Redesigning a minibinder against Catellatospora ferredoxin

Our target was ferredoxin from Catellatospora, with this sequence: MLDDLIGYWDPAAAVASSAQLPFDNPGGTFHHLGAPETYLRGRWDERNRLNVPGPFYCGDTDTCWTGRIYAPRHVLYDDDGQEFVYRQPVDHAQLHAVLSAAVAEVCSGYAADGDDHWTPSSVREWWCDRRFVLDWINQASRNADEPDLLAGLTDYARHIATDLETYLRCYSFWLDNRRPPQPDDRLPAIR

The binder we started from was: DEEERRRLRRAALKQLEFQLKELKEYLEEVKKKGTPSSEKEIKNIEYSIKIIEMVIENVRKRL

Predicted starting complex, target first:
Amino acid sequence: MLDDLIGYWDPAAAVASSAQLPFDNPGGTFHHLGAPETYLRGRWDERNRLNVPGPFYCGDTDTCWTGRIYAPRHVLYDDDGQEFVYRQPVDHAQLHAVLSAAVAEVCSGYAADGDDHWTPSSVREWWCDRRFVLDWINQASRNADEPDLLAGLTDYARHIATDLETYLRCYSFWLDNRRPPQPDDRLPAIR
Amino acid sequence: DEEERRRLRRAALKQLEFQLKELKEYLEEVKKKGTPSSEKEIKNIEYSIKIIEMVIENVRKRL
């Protein structure tokens, strides 16, 4: 995982060249994702409060529960059934899953322009306020009837408890320097 | 706007149903080949069909 590697994978080039990637499960396809601008139409001012900082987020989505079908390690649903990104993609396979969830989302409510909006300061603020998210996870877990949803909520809490802090510090470094951190770089504090 | 969301759901269903039809036709083509390697390809196509059917069901519930 990212904790084992100090660094940062910038997905921008992979998104820009993603149009010919297959749209469906990696087992076979006749269809392609298409041009990112046709389906990554989410807006920052509508972003879900439960999105983690990073390049990807969900804005105003529908409530059809399609995102987890494609990206169960990256997407969850809030109390209204709208989608949010709880784990940022860190390689091509994870990106493909998130983009597939974005293509399938009826309202085209995903966005990939988080880098234009997040700052190290706003990342720190989100991390300092993470108790809001943890409290929501606890409440949602008590109400979850389906094992798949409960597994996702558990994964989000575990992500916050284990490797999300290091990811956000590396992301903050990326935002400041526009290059991946090396193991000997001093990462920004977010506490 | 709920009316706009309903239109988008119907458009998504039309596209998904077309994809499903194409996958099912392709599955039949692969089955006719009958080669040793086609068994893995058949399983992959069947999995993709299952995924699209799940998406279709979820969108249909919201019409």
């Amino acid at each position: 995982m990212l904790d084992d590697l100090i660094g940062y994978w910038d997905p921008a080039a992979a998104v820009a060249s993603s149009a010919q990637l297959p749209f469906d499960n990696p087992g076979g396809t006749f269809h392609h994702l298409g041009a990112p601008e046709t389906y990554l139409r989410g807006r920052w001012d509508e972003r879900n409060r439960l999105n983690v900082p990073g390049p990807f987020y969900c804005g105003d989505t529908d409530t059809c529960w399609t995102g987890r079908i494609y990206a169960p390690r990256h997407v969850l649903y809030d109390d209204d059934g709208q989608e949010f990104v709880y784990r940022q993609p860190v390689d091509h396979a994870q990106l493909h899953a998130v983009l597939s969830a974005a293509v399938a989302e009826v309202c085209s409510g995903y966005a990939a322009d988080g880098d234009d909006h997040w700052t190290p300061s706003s990342v720190r603020e989100w991390w300092c306020d993470r108790r809001f998210v943890l409290d929501w996870i606890n409440q949602a877990s008590r109400n979850a009837d389906e094992p798949d949803l409960l597994a996702g909520l558990t994964d989000y809490a575990r992500h916050i408890a284990t490797d999300l802090e290091t990811y956000l510090r590396c992301y903050s470094f990326w935002l400041d320097n526009r290059r991946p951190p090396q193991p000997d770089d001093r990462l920004p504090a977010i506490r | 706007d709920e009316e706009e969301r309903r239109r988008l759901r119907r458009a998504a269903l039309k596209q998904l149903e077309f994809q499903l039809k194409e996958l099912k036709e392709y599955l039949e083509e692969v089955k006719k080949k009958g080669t040793p390697s086609s068994e893995k390809e058949i399983k992959n196509i069947e999995y993709s069909i299952k995924i699209i059917e799940m998406v279709i069901e979820n969108v249909r519930k919201r019409l």

All the structures and binding changes here were computed by a structure prediction model, not measured.

We began with K40R, on the binder's second helix, where Lys40 had no steady contact with the target. The change was predicted to leave binding about the same. Arginine found no partner either, so one positive side chain had simply replaced another away from the interface. The starting design remained our template, the best design so far.

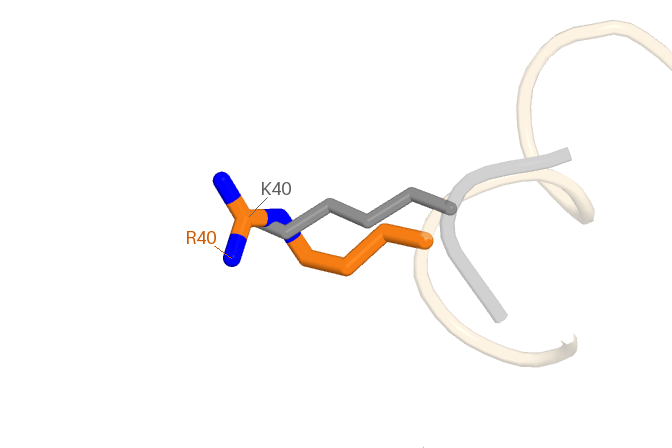
K40R with no target residue near enough to draw; in the close-ups, old side chains are gray, new ones orange and target residues blue. Dashes in these pictures mark polar contacts in a single prediction; only those that persist from model to model count as bonds in the text.

Next came E22Q, on the first helix, where Glu22 formed a hydrogen bond with the target's His31. Predicted binding hardly moved, and the template stayed. Glutamine gave up that bond and rested against the target's Phe30 instead, which suggests that the bond was dispensable or that the new packing made up for it.

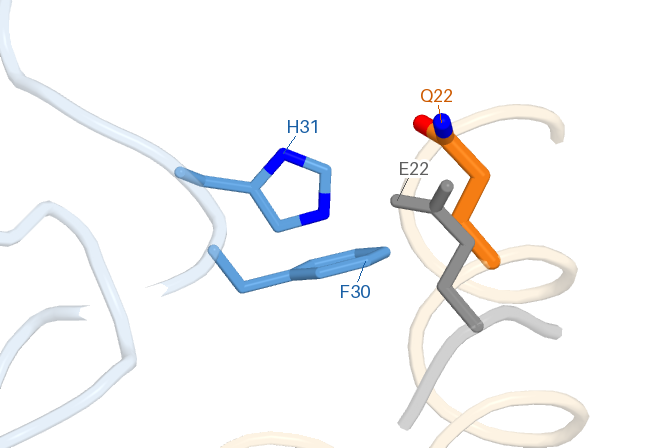
E22Q beside the target's Phe30 and His31.

The third step was L8M+I51Y. Leu8 lay against the target's Cys107, while Ile51, on the other helix, touched its Ile69 and Tyr70. This pair was predicted to weaken binding greatly and was dropped. The model could no longer place the binder with confidence. A tyrosine ring may have been too bulky at 51, but we could not separate its effect from the methionine's.

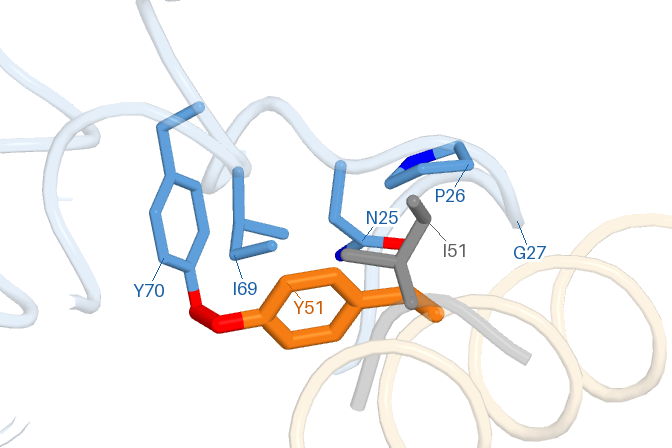
I51Y with the target's Asn25, Pro26, Gly27, Ile69 and Tyr70.

Then we had R5I. The binder's Arg5 made salt bridges to the target's Asp60 and Asp62, hydrogen-bonded to the backbone of Thr61 and leaned on Cys107. The result was a large predicted loss of binding, with no reliable arrangement of the complex. Isoleucine offers neither a charge nor a side-chain hydrogen bond donor, so it probably left this acidic loop without its partner. We kept the arginine.

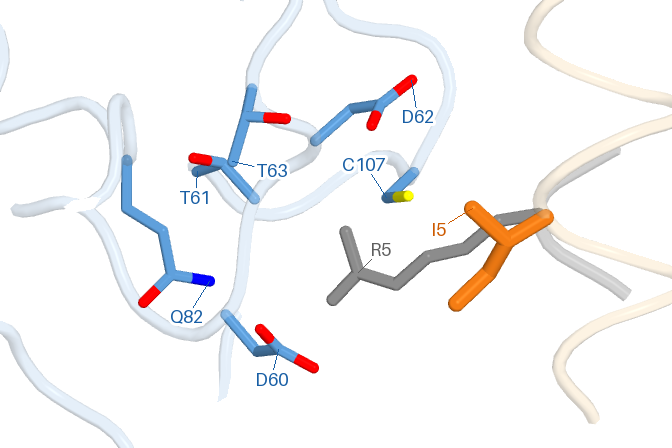
R5I with the target's Asp60, Thr61, Asp62, Thr63, Gln82 and Cys107.

Step five was Q19Y, in the middle of the first helix, where Gln19 sat against the target's Phe23 and His31. It was predicted to strengthen binding, and this variant became the template. Tyrosine touched the same two residues, and the binder's Ile51 picked up a contact with the target's Asp24. A broad, rigid ring likely fitted those two aromatic neighbors better than a flexible amide side chain had.

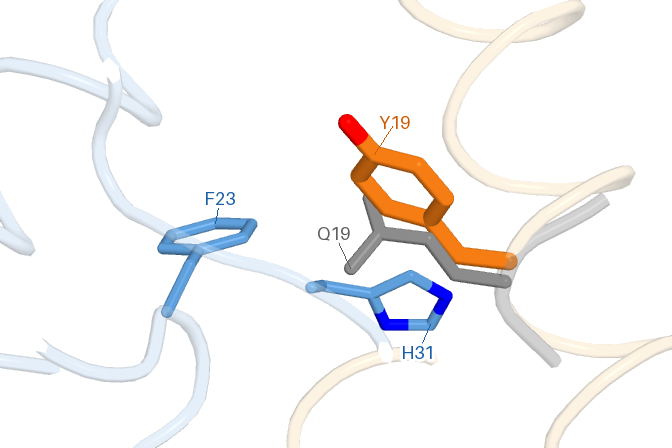
Q19Y beside the target's Phe23 and His31.

We moved to the second helix with I49A+R62I. Ile49 had no steady target contact, whereas Arg62 hydrogen-bonded to both the backbone and side chain of the target's Thr63 and packed against Cys64. Predicted binding weakened sharply, so neither change was kept. The binder sat differently, with Ala49 still out of contact and Ile62 retaining only Cys64. The missing hydrogen bonds were a plausible cause, although the alanine might also have unsettled the binder's own fold.

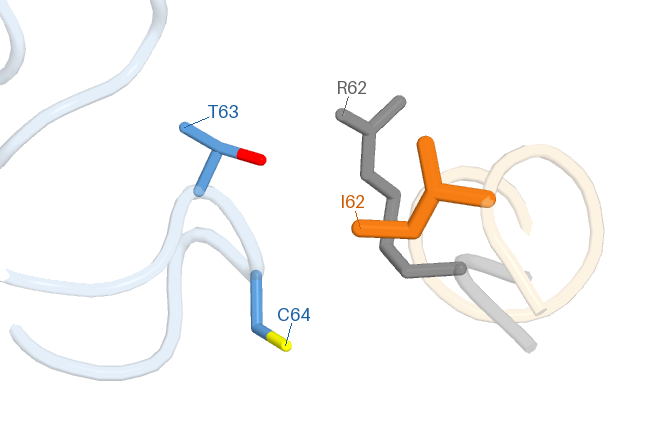
R62I beside the target's Thr63 and Cys64.

In I51L, the outgoing isoleucine touched the target's Asp24, Ile69 and Tyr70. The prediction was for essentially unchanged binding, and the template stood. Leucine held on to Ile69 and Tyr70 but not Asp24. Nearby, the binder's Ser48 switched its hydrogen bond from the backbone of Asp24 to the side chain, and Ile52 lost touch with that residue, while Glu22 gained Phe30. Either greasy shape seemed acceptable at 51.

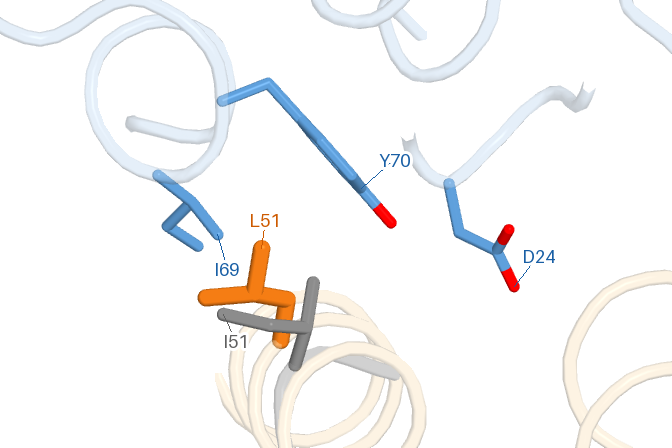
I51L with the target's Asp24, Ile69 and Tyr70.

R62M came next, replacing only the arginine that bonded to the target's Thr63 and lay along Cys64. It was predicted to weaken binding severely and was set aside. No dependable binding position emerged. Methionine is long and flexible like arginine but cannot donate hydrogen bonds, so the polar tip was probably what mattered, a reading that also fitted the earlier isoleucine variant.

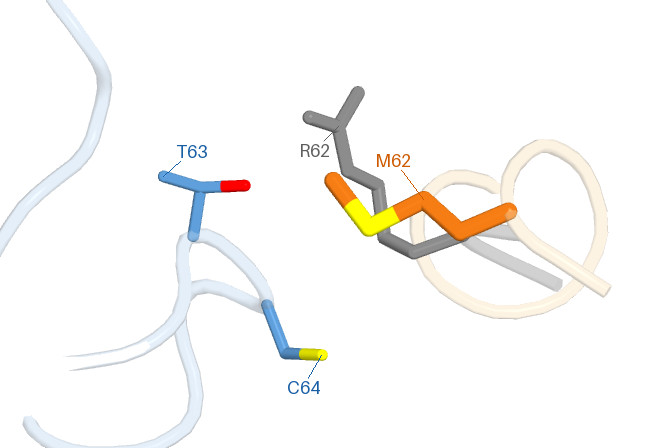
R62M beside the target's Thr63 and Cys64.

The ninth step, L8P+R9Y, altered neighbors on the first helix. Leu8 touched the target's Cys107, and Arg9 paired with its Asp62 and rested on Cys64. Binding was predicted to be far weaker, the placement became uncertain, and we kept the template. Proline tends to disrupt a helix, and tyrosine cannot form a salt bridge, so either could have been responsible.

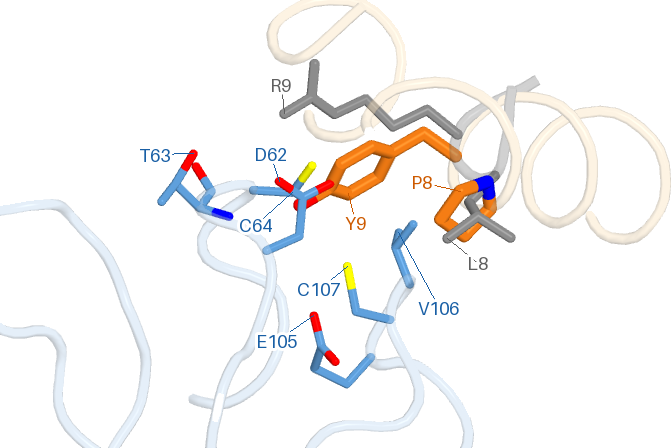
L8P+R9Y laid onto the template's pose, with the target's Asp62, Thr63, Cys64, Glu105, Val106 and Cys107.

With R9V, that same arginine, the partner of the target's Asp62 and Cys64, changed alone. The model predicted a steep drop in binding and could not settle on how the proteins met. A short, uncharged valine presumably could not replace either the reach or the charge of arginine. Arg9 stayed, and like Arg5 it appeared to be an anchor on the acidic loop.

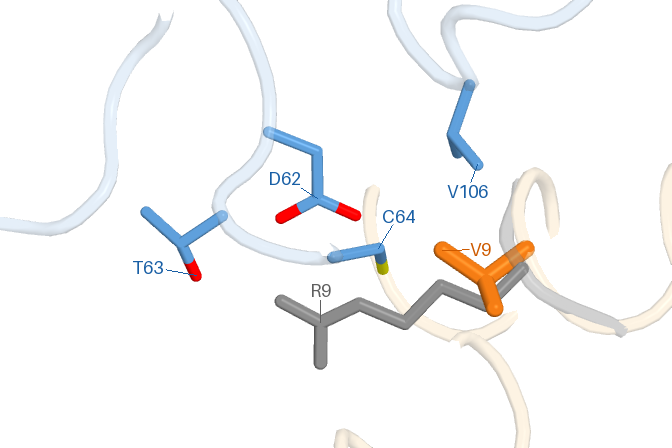
R9V laid onto the template's pose, with the target's Asp62, Thr63, Cys64 and Val106.

After that came R9A+I51H, replacing the arginine at the target's Asp62 and Cys64 together with the isoleucine at its Asp24, Ile69 and Tyr70. This combination was also predicted to weaken binding greatly, and it was discarded. The complex had no trustworthy geometry. Given the valine result, losing Arg9 could have been enough, so we learned little about histidine at 51.

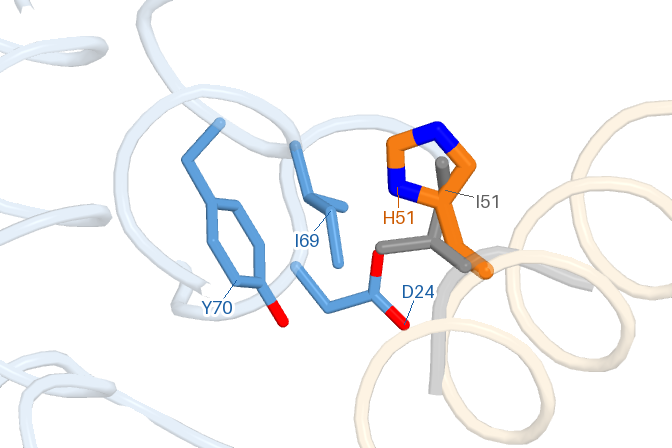
I51H laid onto the template's pose, with the target's Asp24, Ile69 and Tyr70.

Step twelve was L23V, on the first helix, where Leu23 packed against the target's His31. Predicted binding weakened, though less drastically, and leucine was retained. Valine touched the target's Phe30 instead, and the binder's Ile52 lost its contact with Asp24. The shorter side chain probably could not fill the same space, and its branching close to the backbone is also less suited to a helix.

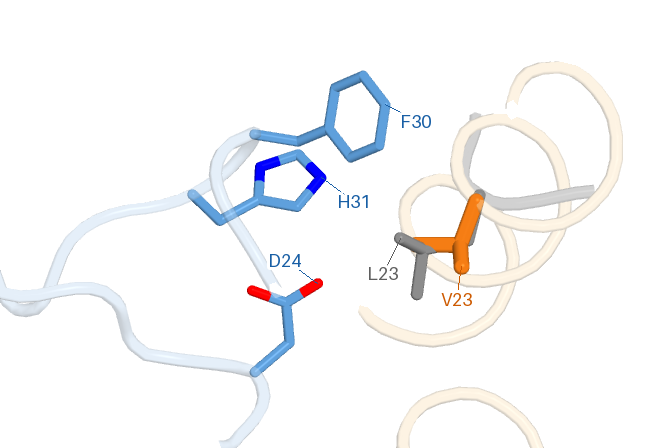
L23V with the target's Asp24, Phe30 and His31.

We then came to Y19Q+V55A. Tyr19 lay against the target's Phe23 and His31, and Val55, on the second helix, against its Ile69 and Tyr70. Together the changes were predicted to weaken binding by a wide margin, and neither went forward. The binder's placement was no longer credible. Since this sequence was just the starting design with alanine at 55, and that design had formed a defined interface, the loss of valine's hydrophobic packing likely added to the cost of giving up tyrosine.

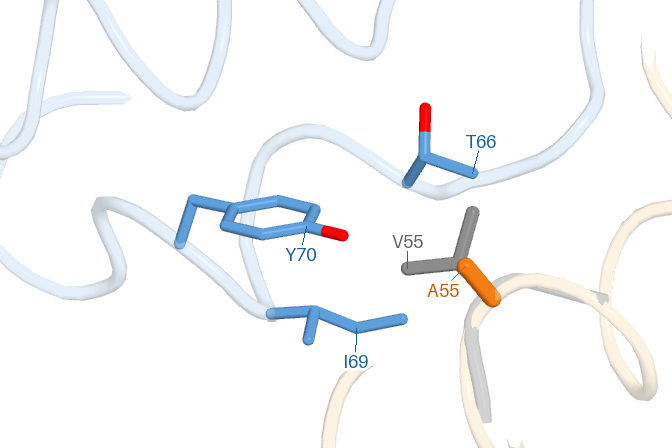
V55A with the target's Thr66, Ile69 and Tyr70.

S48I followed, on the second helix, where Ser48 hydrogen-bonded to the backbone of the target's Asp24. Here the prediction was for much weaker binding, so serine stayed. There was no convincing pose to inspect. Isoleucine lacks the hydroxyl and is considerably larger, so it may have both removed the bond and crowded the target's loop.

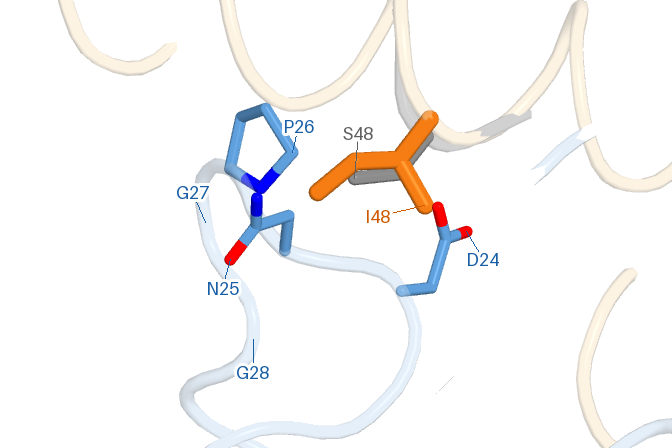
S48I laid onto the template's pose, with the target's Asp24, Asn25, Pro26, Gly27 and Gly28.

In Y19E, the ring against the target's Phe23 and His31 gave way to an acid. The change was predicted to weaken binding substantially and was not adopted. Glutamate made no steady target contact. Elsewhere the binder's Glu22 lost its bond to His31, Asn44 left Pro26 and Ile51 left Asp24, although Asn58 gained a bond to the backbone of Cys64. This aromatic patch apparently suited a ring best, tolerated a neutral amide and disfavored a negative charge.

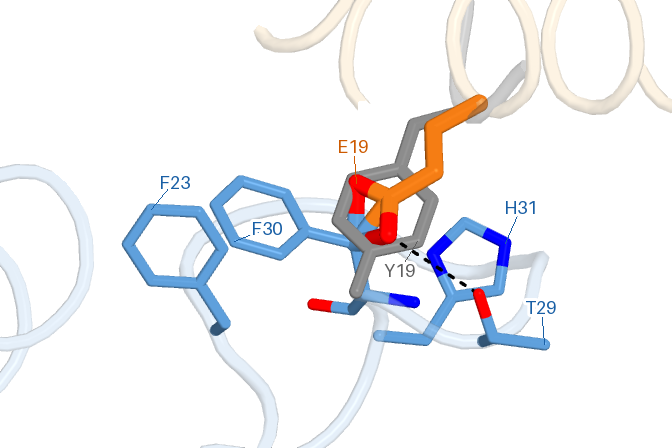
Y19E with the target's Phe23, Thr29, Phe30 and His31.

Step sixteen was L16F+I51S. Leu16, on the first helix, had no steady target contact, while Ile51 touched the target's Asp24, Ile69 and Tyr70. The pair was predicted to strengthen binding and became the template. Phe16 reached the target's Phe23 and Ala104, and Ser51 kept only Tyr70. The binder's Ser48 moved its bond to the side chain of Asp24, Glu22 gained Phe30 and Asn58 bonded to the backbone of Cys64, while Asn44 left Pro26 and Ile52 left Asp24. The ring may have filled unused space, and the serine may have let the helix settle, but neither change was tried alone.

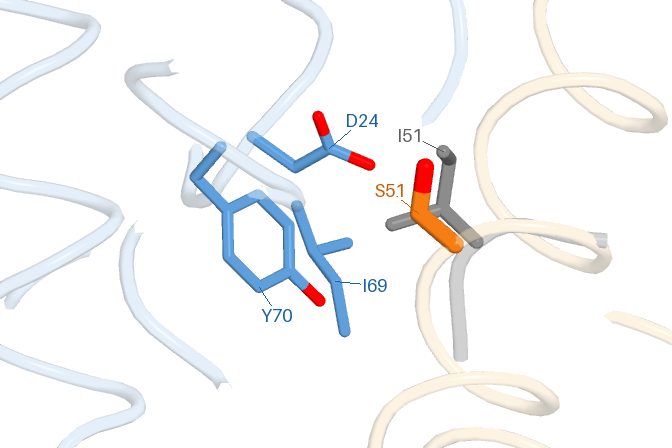
I51S with the target's Asp24, Ile69 and Tyr70.

That design, carrying L16F+Q19Y+I51S, was the best overall, with a confidently modelled interface and stronger predicted binding than the start: DEEERRRLRRAALKQFEFYLKELKEYLEEVKKKGTPSSEKEIKNIEYSIKSIEMVIENVRKRL

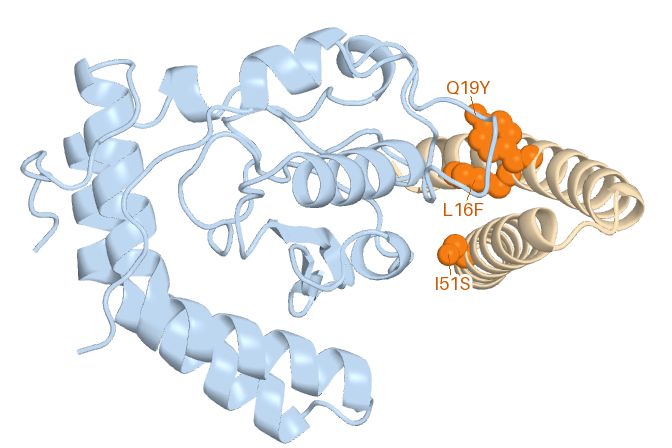
The whole final complex, with the target pale blue, the binder pale orange and the side chains that differ from the start as orange spheres.

So what did this target want? The predictions favored arginines at binder positions 5 and 9, facing the target's acidic Asp60 and Asp62 loop, and another at 62, hydrogen-bonding to Thr63. Around the target's Phe23 and His31, they favored tyrosine at 19 and leucine at 23, with phenylalanine at 16 supported only in combination with serine at 51. On the second helix, they favored a small hydrogen-bonding residue at 48, next to the target's Asp24, and hydrophobic packing from Val55 against its Ile69 and Tyr70.

There was more freedom at binder positions 22 and 40, and at 51, which accepted isoleucine, leucine or, alongside Phe16, serine. Rings at 51 and proline at 8 remained suspect, having appeared only in pairs that fared poorly. What the predictions most clearly argued against was an uncharged replacement for any of the three arginines, an acid at 19, a bulky hydrophobic residue at 48, or shortening Leu23 to valine.